A tryptophan on a loop is the landmark of this site on the target, a NUDIX domain-containing protein from Thermoplasmata. The binder is a helical minibinder of 85 residues. All structures and binding outcomes here come from computation, and none has been measured.

Target sequence: MRPFFTIDMEDYDDSDPVLYQPASRGIIWKNGKLALIRSVKYGYYKFPGGGVEEDETLIDALIREIREETGLEVIRTSIHEYGMSKRREKGIWDYVLDQDSYYYICDVSDKTYRQKLTKHEKEAKFILEYADPETAIEANERYLKRDHKVAIDRDTRVLRILAHEH

Starting binder: LSPEELMRLFERELRHIAEILEYPDLRAKLSQEIRDQVDRVFAGIREIVARRINSVAVLARALRDAREAHAAVERGLDEAEAAEQ

Backbone model:
Amino acid sequence: MRPFFTIDMEDYDDSDPVLYQPASRGIIWKNGKLALIRSVKYGYYKFPGGGVEEDETLIDALIREIREETGLEVIRTSIHEYGMSKRREKGIWDYVLDQDSYYYICDVSDKTYRQKLTKHEKEAKFILEYADPETAIEANERYLKRDHKVAIDRDTRVLRILAHEH
Amino acid sequence: LSPEELMRLFERELRHIAEILEYPDLRAKLSQEIRDQVDRVFAGIREIVARRINSVAVLARALRDAREAHAAVERGLDEAEAAEQ
């Protein structure tokens, strides 16, 4: 899978414990717009997706996370590798978050399911929204001026790549 | 379980706690007692790594304490939500 970029905050020590978390994220075009997650509480957009659990593949995590966050059913045979990003930063308890995010282009069926949000996703008030990349980029740039969250910076960089290619 | 397996399971519990509590609004809903419990668990992994501890007994205790902290966080957030109703 092609590497996009690395975001390394270099805010940690060599002795800090490393917590590794691979993640799968979906790029879903429908009617010329991206299926994105919008945080109503915080005003940012992200690609639907999340961390790979023990005992699952990157593809299984992709399908599960998209269904849980958006209610959309991914068509497994439509899944194509797009690219990946690397992220390293210090957490609030002096651990290093080491996260590789794998992005897949995929299609969804007409079936929909109820969202199954985690506690932090409910707190952020995640909803499915179809948006142009430019709309999401503008919202994320405003958010990042207030709170520089590396995860949102990462997804904004991917949105810029997609906007340039379209 | 080997020390390597115990460490991997311990790290998994810490990832789950961190995913929840990296959000300040959720962290703020927890009692100081639960936050102190989480702080001790994360201090544990730092000590284990810094001193290169490879003891099954130490790692098994660290894992048990992390599981208890994770459960306490989940219960604490559930109780906070109920009180807000």
């Amino acid at each position: 899978m092609r590497p996009f970029f690395t975001i390394d905050m270099e805010d940690y020590d060599d002795s800090d414990p490393v917590l590794y978390q691979p993640a799968s994220r979906g790029i879903i075009w429908k009617n010329g717009k991206l299926a994105l997650i919008r945080s109503v509480k915080y005003g940012y957009y992200k690609f639907p997706g999340g961390g790979v659990e023990e005992d699952e593949t990157l593809i299984d995590a992709l399908i599960r996370e998209i269904r849980e966050e958006t209610g959309l059913e991914v068509i497994r045979t439509s899944i194509h590798e797009y690219g990946m990003s690397k992220r390293r930063e210090k957490g609030i308890w002096d651990y290093v978050l080491d996260q590789d995010s794998y992005y897949y282009i995929c299609d969804v069926s007409d079936k929909t399911y109820r969202q199954k949000l985690t506690k932090h996703e409910k707190e952020a008030k995640f909803i499915l929204e179809y948006a142009d990349p430019e709309t999401a980029i503008e919202a994320n740039e405003r958010y990042l001026k207030r709170d520089h969250k590396v995860a949102i910076d990462r997804d904004t960089r991917v949105l810029r790549i997609l906007a340039h290619e379209h | 379980l080997s020390p390597e397996e115990l460490m991997r399971l311990f790290e998994r519990e810490l990832r789950h706690i961190a995913e929840i509590l990296e959000y300040p609004d959720l962290r703020a809903k927890l009692s100081q007692e639960i936050r102190d419990q989480v702080d001790r668990v994360f201090a544990g992994i730092r000590e284990i790594v810094a001193r290169r501890i490879n003891s099954v007994a130490v790692l098994a205790r660290a894992l048990r304490d992390a599981r208890e902290a994770h459960a306490a966080v989940e219960r604490g957030l559930d109780e906070a939500e109920a009180a807000e109703q």

Each variant is built on the best design so far, called the reference, and compared with it. Substitutions are always in the binder.

The first variant combines D25S and F42Y. On helix 2, Asp25 forms a salt bridge with target Lys41 and a hydrogen bond to target Tyr42, close to the like-charged Glu123. On helix 3, Phe42 rests against target Trp93 and Tyr95. The variant is predicted to perform far worse than the reference. It cannot be placed reliably on the target, so contacts cannot show which substitution is responsible.

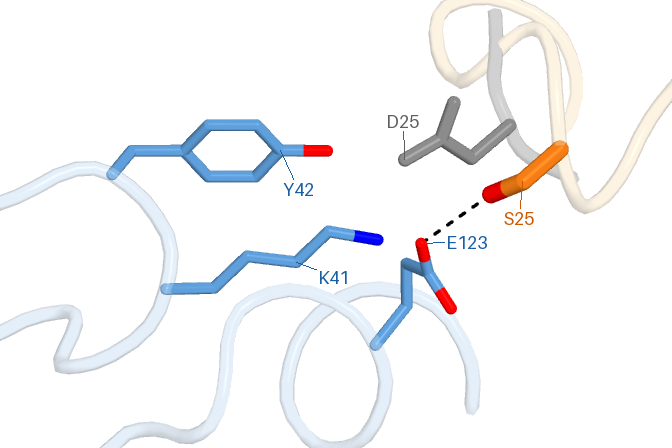
D25S beside target Lys41, Tyr42 and Glu123, with the old side chain in gray, the new one in orange and the target's residues in blue. Throughout, dashed lines are the polar contacts of just the one model drawn; the description keeps to bonds found in a majority of the models.

E22L and L77W replace a helix 1 glutamate that grazes target Tyr95 and a helix 4 leucine lying against target Lys119. According to the model, the pair greatly decreases binding. No dependable bound structure emerges to explain why.

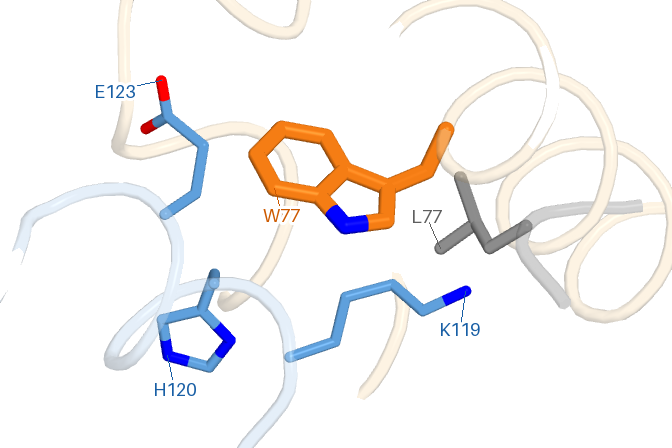
L77W with target Lys119, His120 and Glu123.

E11Q and E19P both fall in helix 1, where Glu11 contacts target Leu19 and Glu19 brushes target Gln21 and His120. With both in place, the binder is expected to roughly match the reference, which is kept. Gln11 retains the leucine contact and adds a hydrogen bond to the backbone of target Val18, while Pro19 only skims the histidine. The effects may be small, or they may cancel.

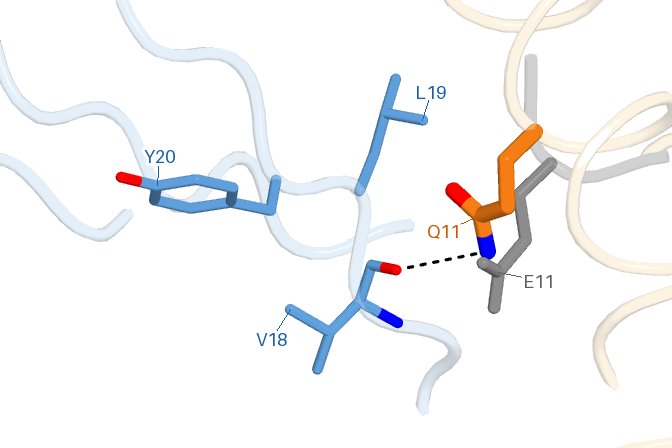
E11Q with target Val18, Leu19 and Tyr20.

L26N changes a helix 2 leucine nestled against target His120 and Glu123. The variant's computed performance is worse than the reference's. Asn26 hardly reaches the histidine and leaves the glutamate, suggesting that a polar amide cannot replace leucine's nonpolar surface here.

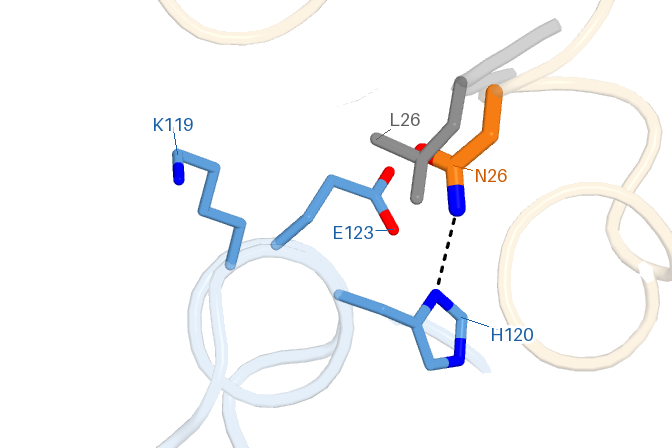
L26N with target Lys119, His120 and Glu123.

R15Y comes with D25Q. Arg15, on helix 1, lies across target Leu19 and Gln21 and hydrogen-bonds to the latter, while Asp25 sits among target Lys41, Tyr42 and Glu123. In the model, the pair increases binding, and this variant becomes the reference. Tyr15 packs against target Gln21 and Leu97, and Gln25 makes only glancing contact. Helix 1 also gains contacts with target Val52, Glu54 and His120, although binder Lys29 loses its salt bridge to target Glu123. A ring may fit the target's strands better, and removing the aspartate may ease charge repulsion, but the contributions cannot be separated.

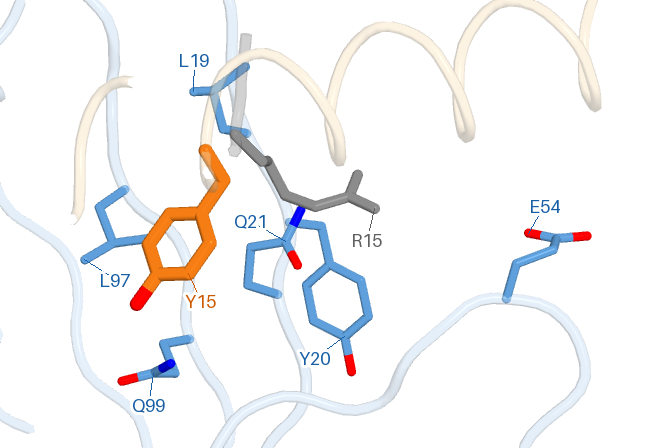
R15Y with target Leu19, Gln21, Leu97 and Gln99.

L14M alters a helix 1 leucine that touches target Leu19. With it in place, the binder is predicted to underperform the reference by a wide margin. Met14 keeps that contact. Elsewhere, binder Tyr15 gains a hydrogen bond to target Gln99, binder Arg12 loses one to the backbone of target Val52, and binder Tyr23 leaves target Glu123. These modest shifts do not explain so large a drop.

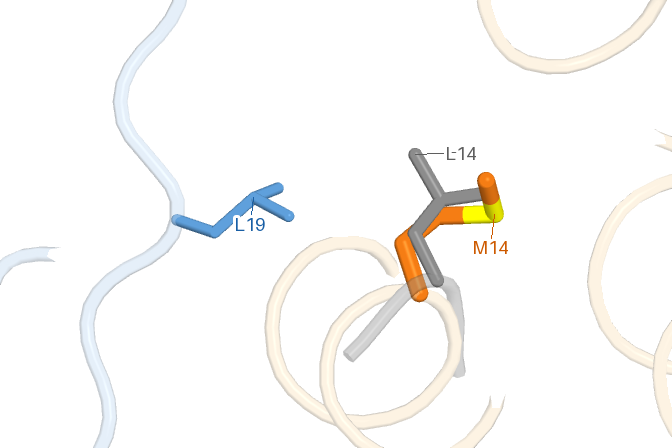
L14M with target Leu19.

L14W and F42Y enlarge the leucine beside target Leu19 and the phenylalanine against target Trp93 and Tyr95. This variant is computed to perform far worse than the reference. Yet Trp14 now reaches target Trp93 too, and the new tyrosine hydrogen-bonds to the backbone of target Trp93 and Asp94. Crowding or the cost of burying a hydroxyl may outweigh the added contacts.

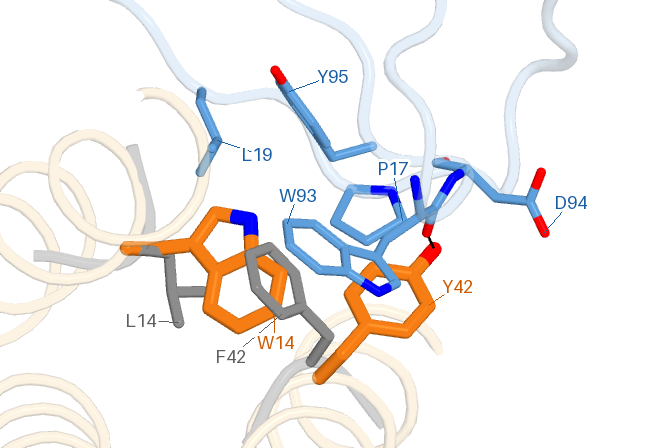
F42Y and L14W with target Pro17, Leu19, Trp93, Asp94 and Tyr95.

E19S and Q25H replace a glutamate that now rests on target His120 and a glutamine that brushes target Tyr42 and Glu123. The model has the pair decreasing binding. His25 hydrogen-bonds to target Glu123, but binder Tyr23 and Leu26 stop packing there, and Ser19 has no lasting contact. The lost packing probably costs more than new hydrogen bonding returns.

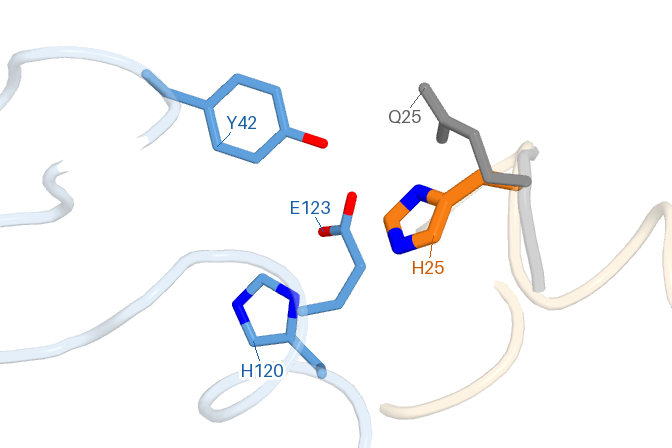
Q25H with target Tyr42, His120 and Glu123.

R27P swaps out a helix 2 arginine that leans on target Ile92. With proline there, the binder is expected to fall short of the reference. Pro27 makes no steady contact with the target, a likely reason, and it may also disturb the helix.

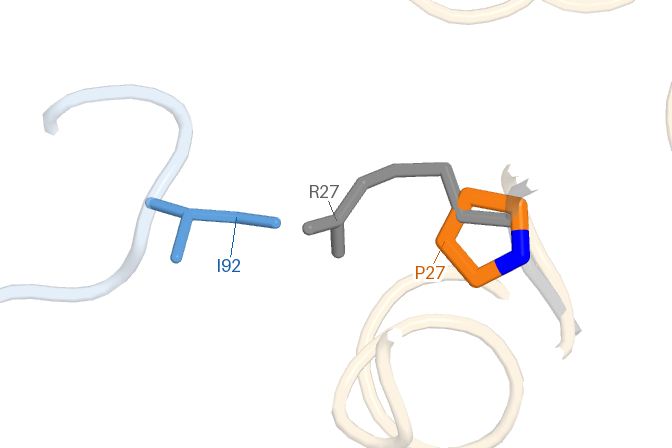
R27P with target Ile92.

E19V and D39Y change the glutamate on target His120 and a helix 3 aspartate that hydrogen-bonds to target Trp93. Predicted performance is worse than the reference's. Val19 still meets the histidine, while Tyr39 lies against the tryptophan without the hydrogen bond. Losing that bond is a plausible cause, though valine's poor fit in helices could contribute.

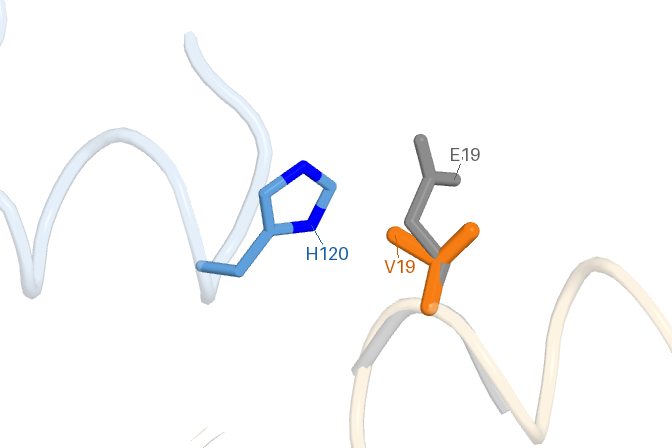
E19V with target His120.

Y15T exchanges the ring against target Gln21 and Leu97 for a threonine. According to the model, this sharply decreases binding. No reliable bound arrangement is found. Both arginine and tyrosine support a complex, so position 15 probably needs a side chain long enough to reach the strands.

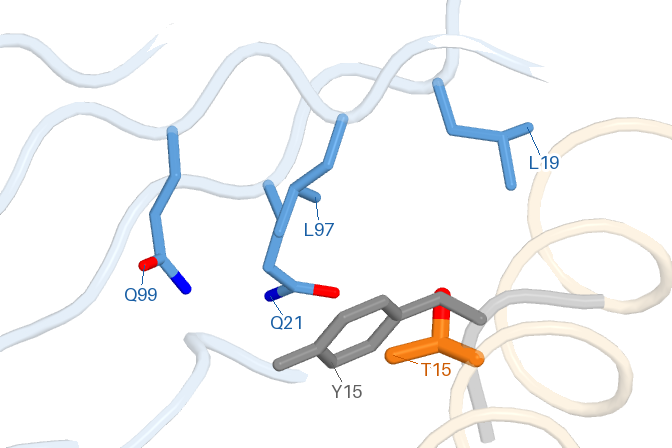
Y15T with target Leu19, Gln21, Leu97 and Gln99.

H16R and E22V act on helix 1, where His16 hydrogen-bonds to target Glu53 and Glu22, in this reference, forms a salt bridge with target Lys149. Carrying both, the binder is predicted to trail the reference by far. Its position on the target is uncertain, and disruption of either polar contact could be the cause.

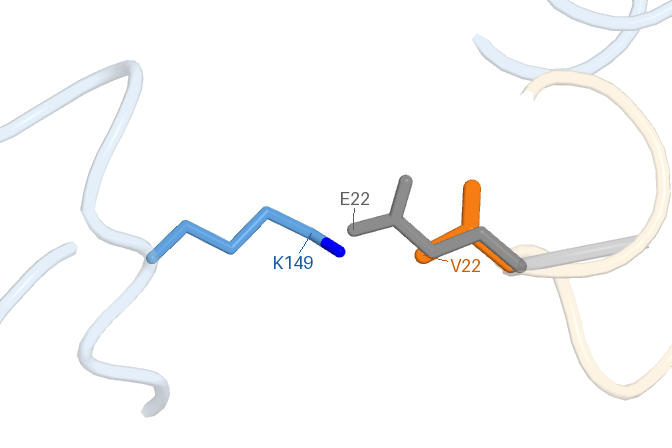
E22V with target Lys149, the variant overlaid on the earlier design's pose.

I45W enlarges a helix 3 isoleucine that touches target Pro17. The variant is computed to perform better than the reference and replaces it. Trp45 spreads over target Pro17, Val18, Leu19 and Tyr95, although binder Ala18 loses contact with that tyrosine. The broad indole probably covers a hydrophobic patch that isoleucine reaches only at its edge.

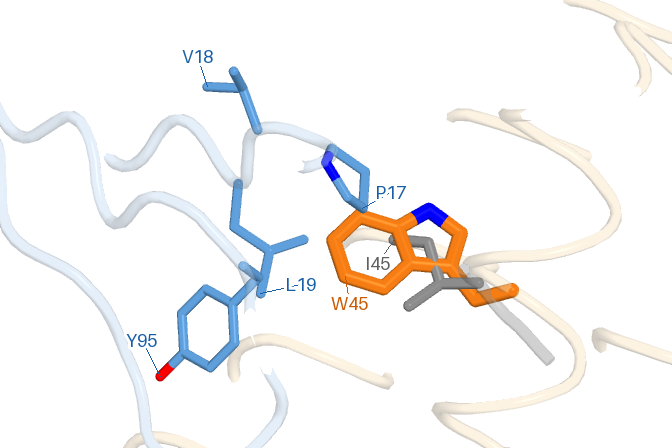
I45W with target Pro17, Val18, Leu19 and Tyr95.

F42L puts a leucine in place of the ring against target Trp93 and Tyr95. Modelled binding decreases. Leu42 keeps the tryptophan contact but loses the tyrosine, which suggests that it takes a ring to span both.

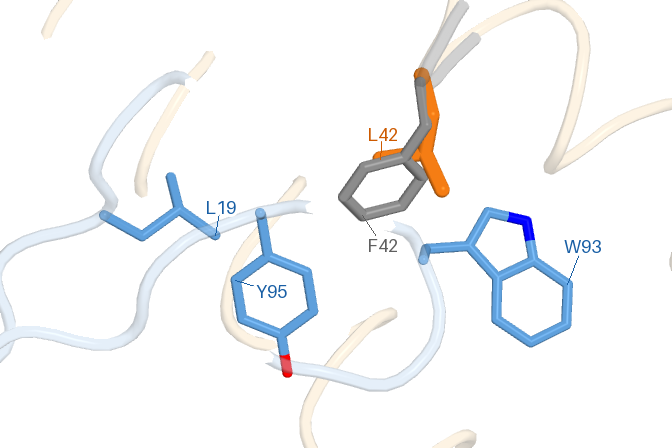
F42L with target Leu19, Trp93 and Tyr95.

L26N is paired with V49W. Leu26 contacts target His120 and Glu123, and Val49, on helix 3, contacts target Pro17. With both substitutions, the binder is expected to underperform the reference. Asn26 only grazes its neighbours, and Trp49 finds no partner beyond the proline. L26N is unfavorable alone, so it may account for the result.

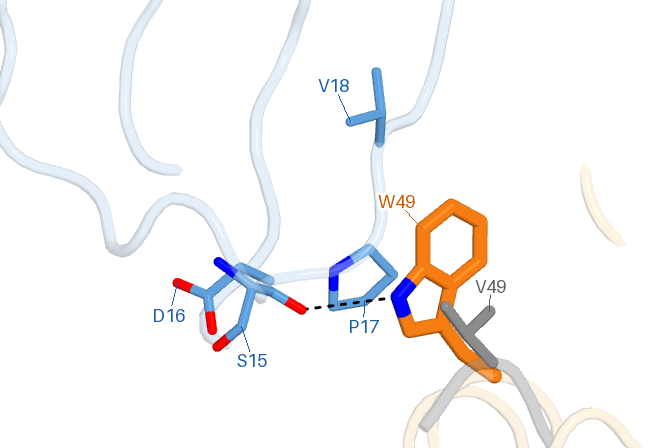
V49W with target Ser15, Asp16, Pro17 and Val18.

R46Y replaces a helix 3 arginine that forms a salt bridge with target Asp16, lies against target Pro17 and Asp94, and hydrogen-bonds to the latter's backbone. The variant is predicted to fare far worse than the reference. Tyr46 retains only the proline contact. A neutral ring seems a poor substitute for a flexible positive side chain between these aspartates.

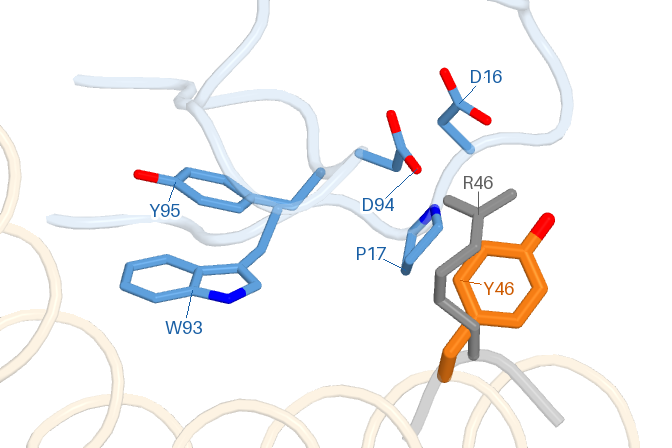
R46Y with target Asp16, Pro17, Trp93, Asp94 and Tyr95.

E19Y and Q25P change a glutamate with no stable target contact in this reference and a glutamine that skims target Tyr42 and Glu123. According to the model, the pair increases binding, and both are kept. Tyr19 packs against target His120 and Pro25 against target Glu123. Nearby, binder Glu22 settles onto target Tyr95, and binder Tyr23 gains packing and a hydrogen bond with target Tyr42. The ring may give the histidine a broader surface, and proline may steady the beginning of helix 2, but neither substitution is tested alone.

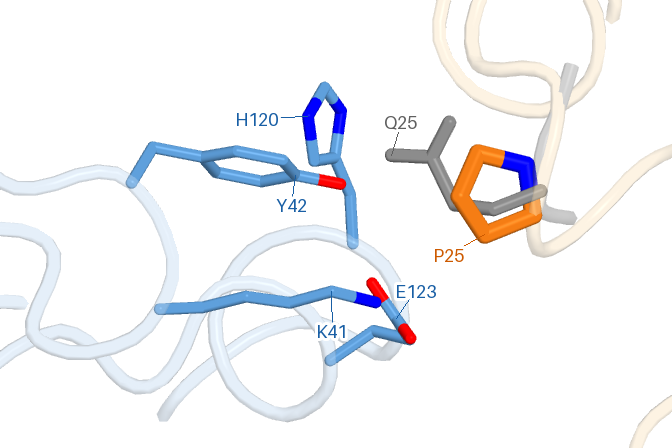
Q25P with target Lys41, Tyr42, His120 and Glu123.

This last variant is the best design overall. It differs from the start by R15Y, E19Y, D25P and I45W, and is predicted to bind far better.

Final binder: LSPEELMRLFERELYHIAYILEYPPLRAKLSQEIRDQVDRVFAGWREIVARRINSVAVLARALRDAREAHAAVERGLDEAEAAEQ

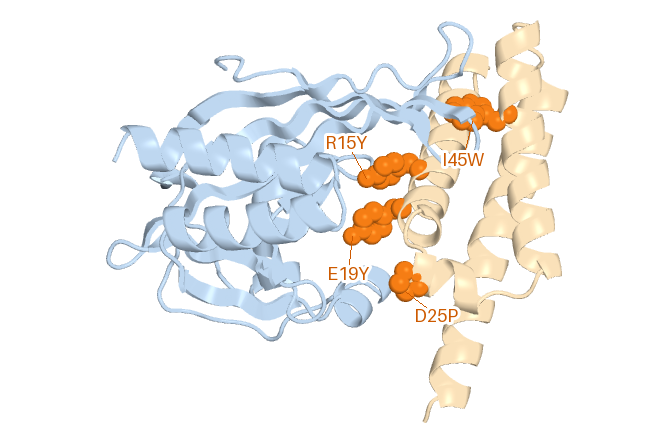
The final complex, with the target in pale blue, the binder in pale orange and the side chains that differ from the start as orange spheres.

The predictions favor a binder that covers the target's Pro17, Leu19, Trp93 and Tyr95 with aromatic side chains from helix 3: phenylalanine at 42 and tryptophan at 45. Beside them, they favor arginine at 46 for target Asp16 and Asp94, and probably a hydrogen-bond acceptor at 39. On helix 1, they prefer leucine at 14 and a large residue such as tyrosine at 15, facing the target's strands. Around target His120 and Glu123, they favor leucine at 26, together with the combination of tyrosine at 19 and proline at 25. Arginine at 27 maintains the contact with target Ile92.

The changes to avoid, by these predictions, are a short side chain at 15, a small polar one at 26, methionine at 14, proline at 27, leucine at 42 and tyrosine at 46. Tyrosine at 42 is also suspect, although it appears only alongside other substitutions. Added contacts alone do not ensure better predicted binding, and extra bulk seems most useful where it reaches uncovered nonpolar surface.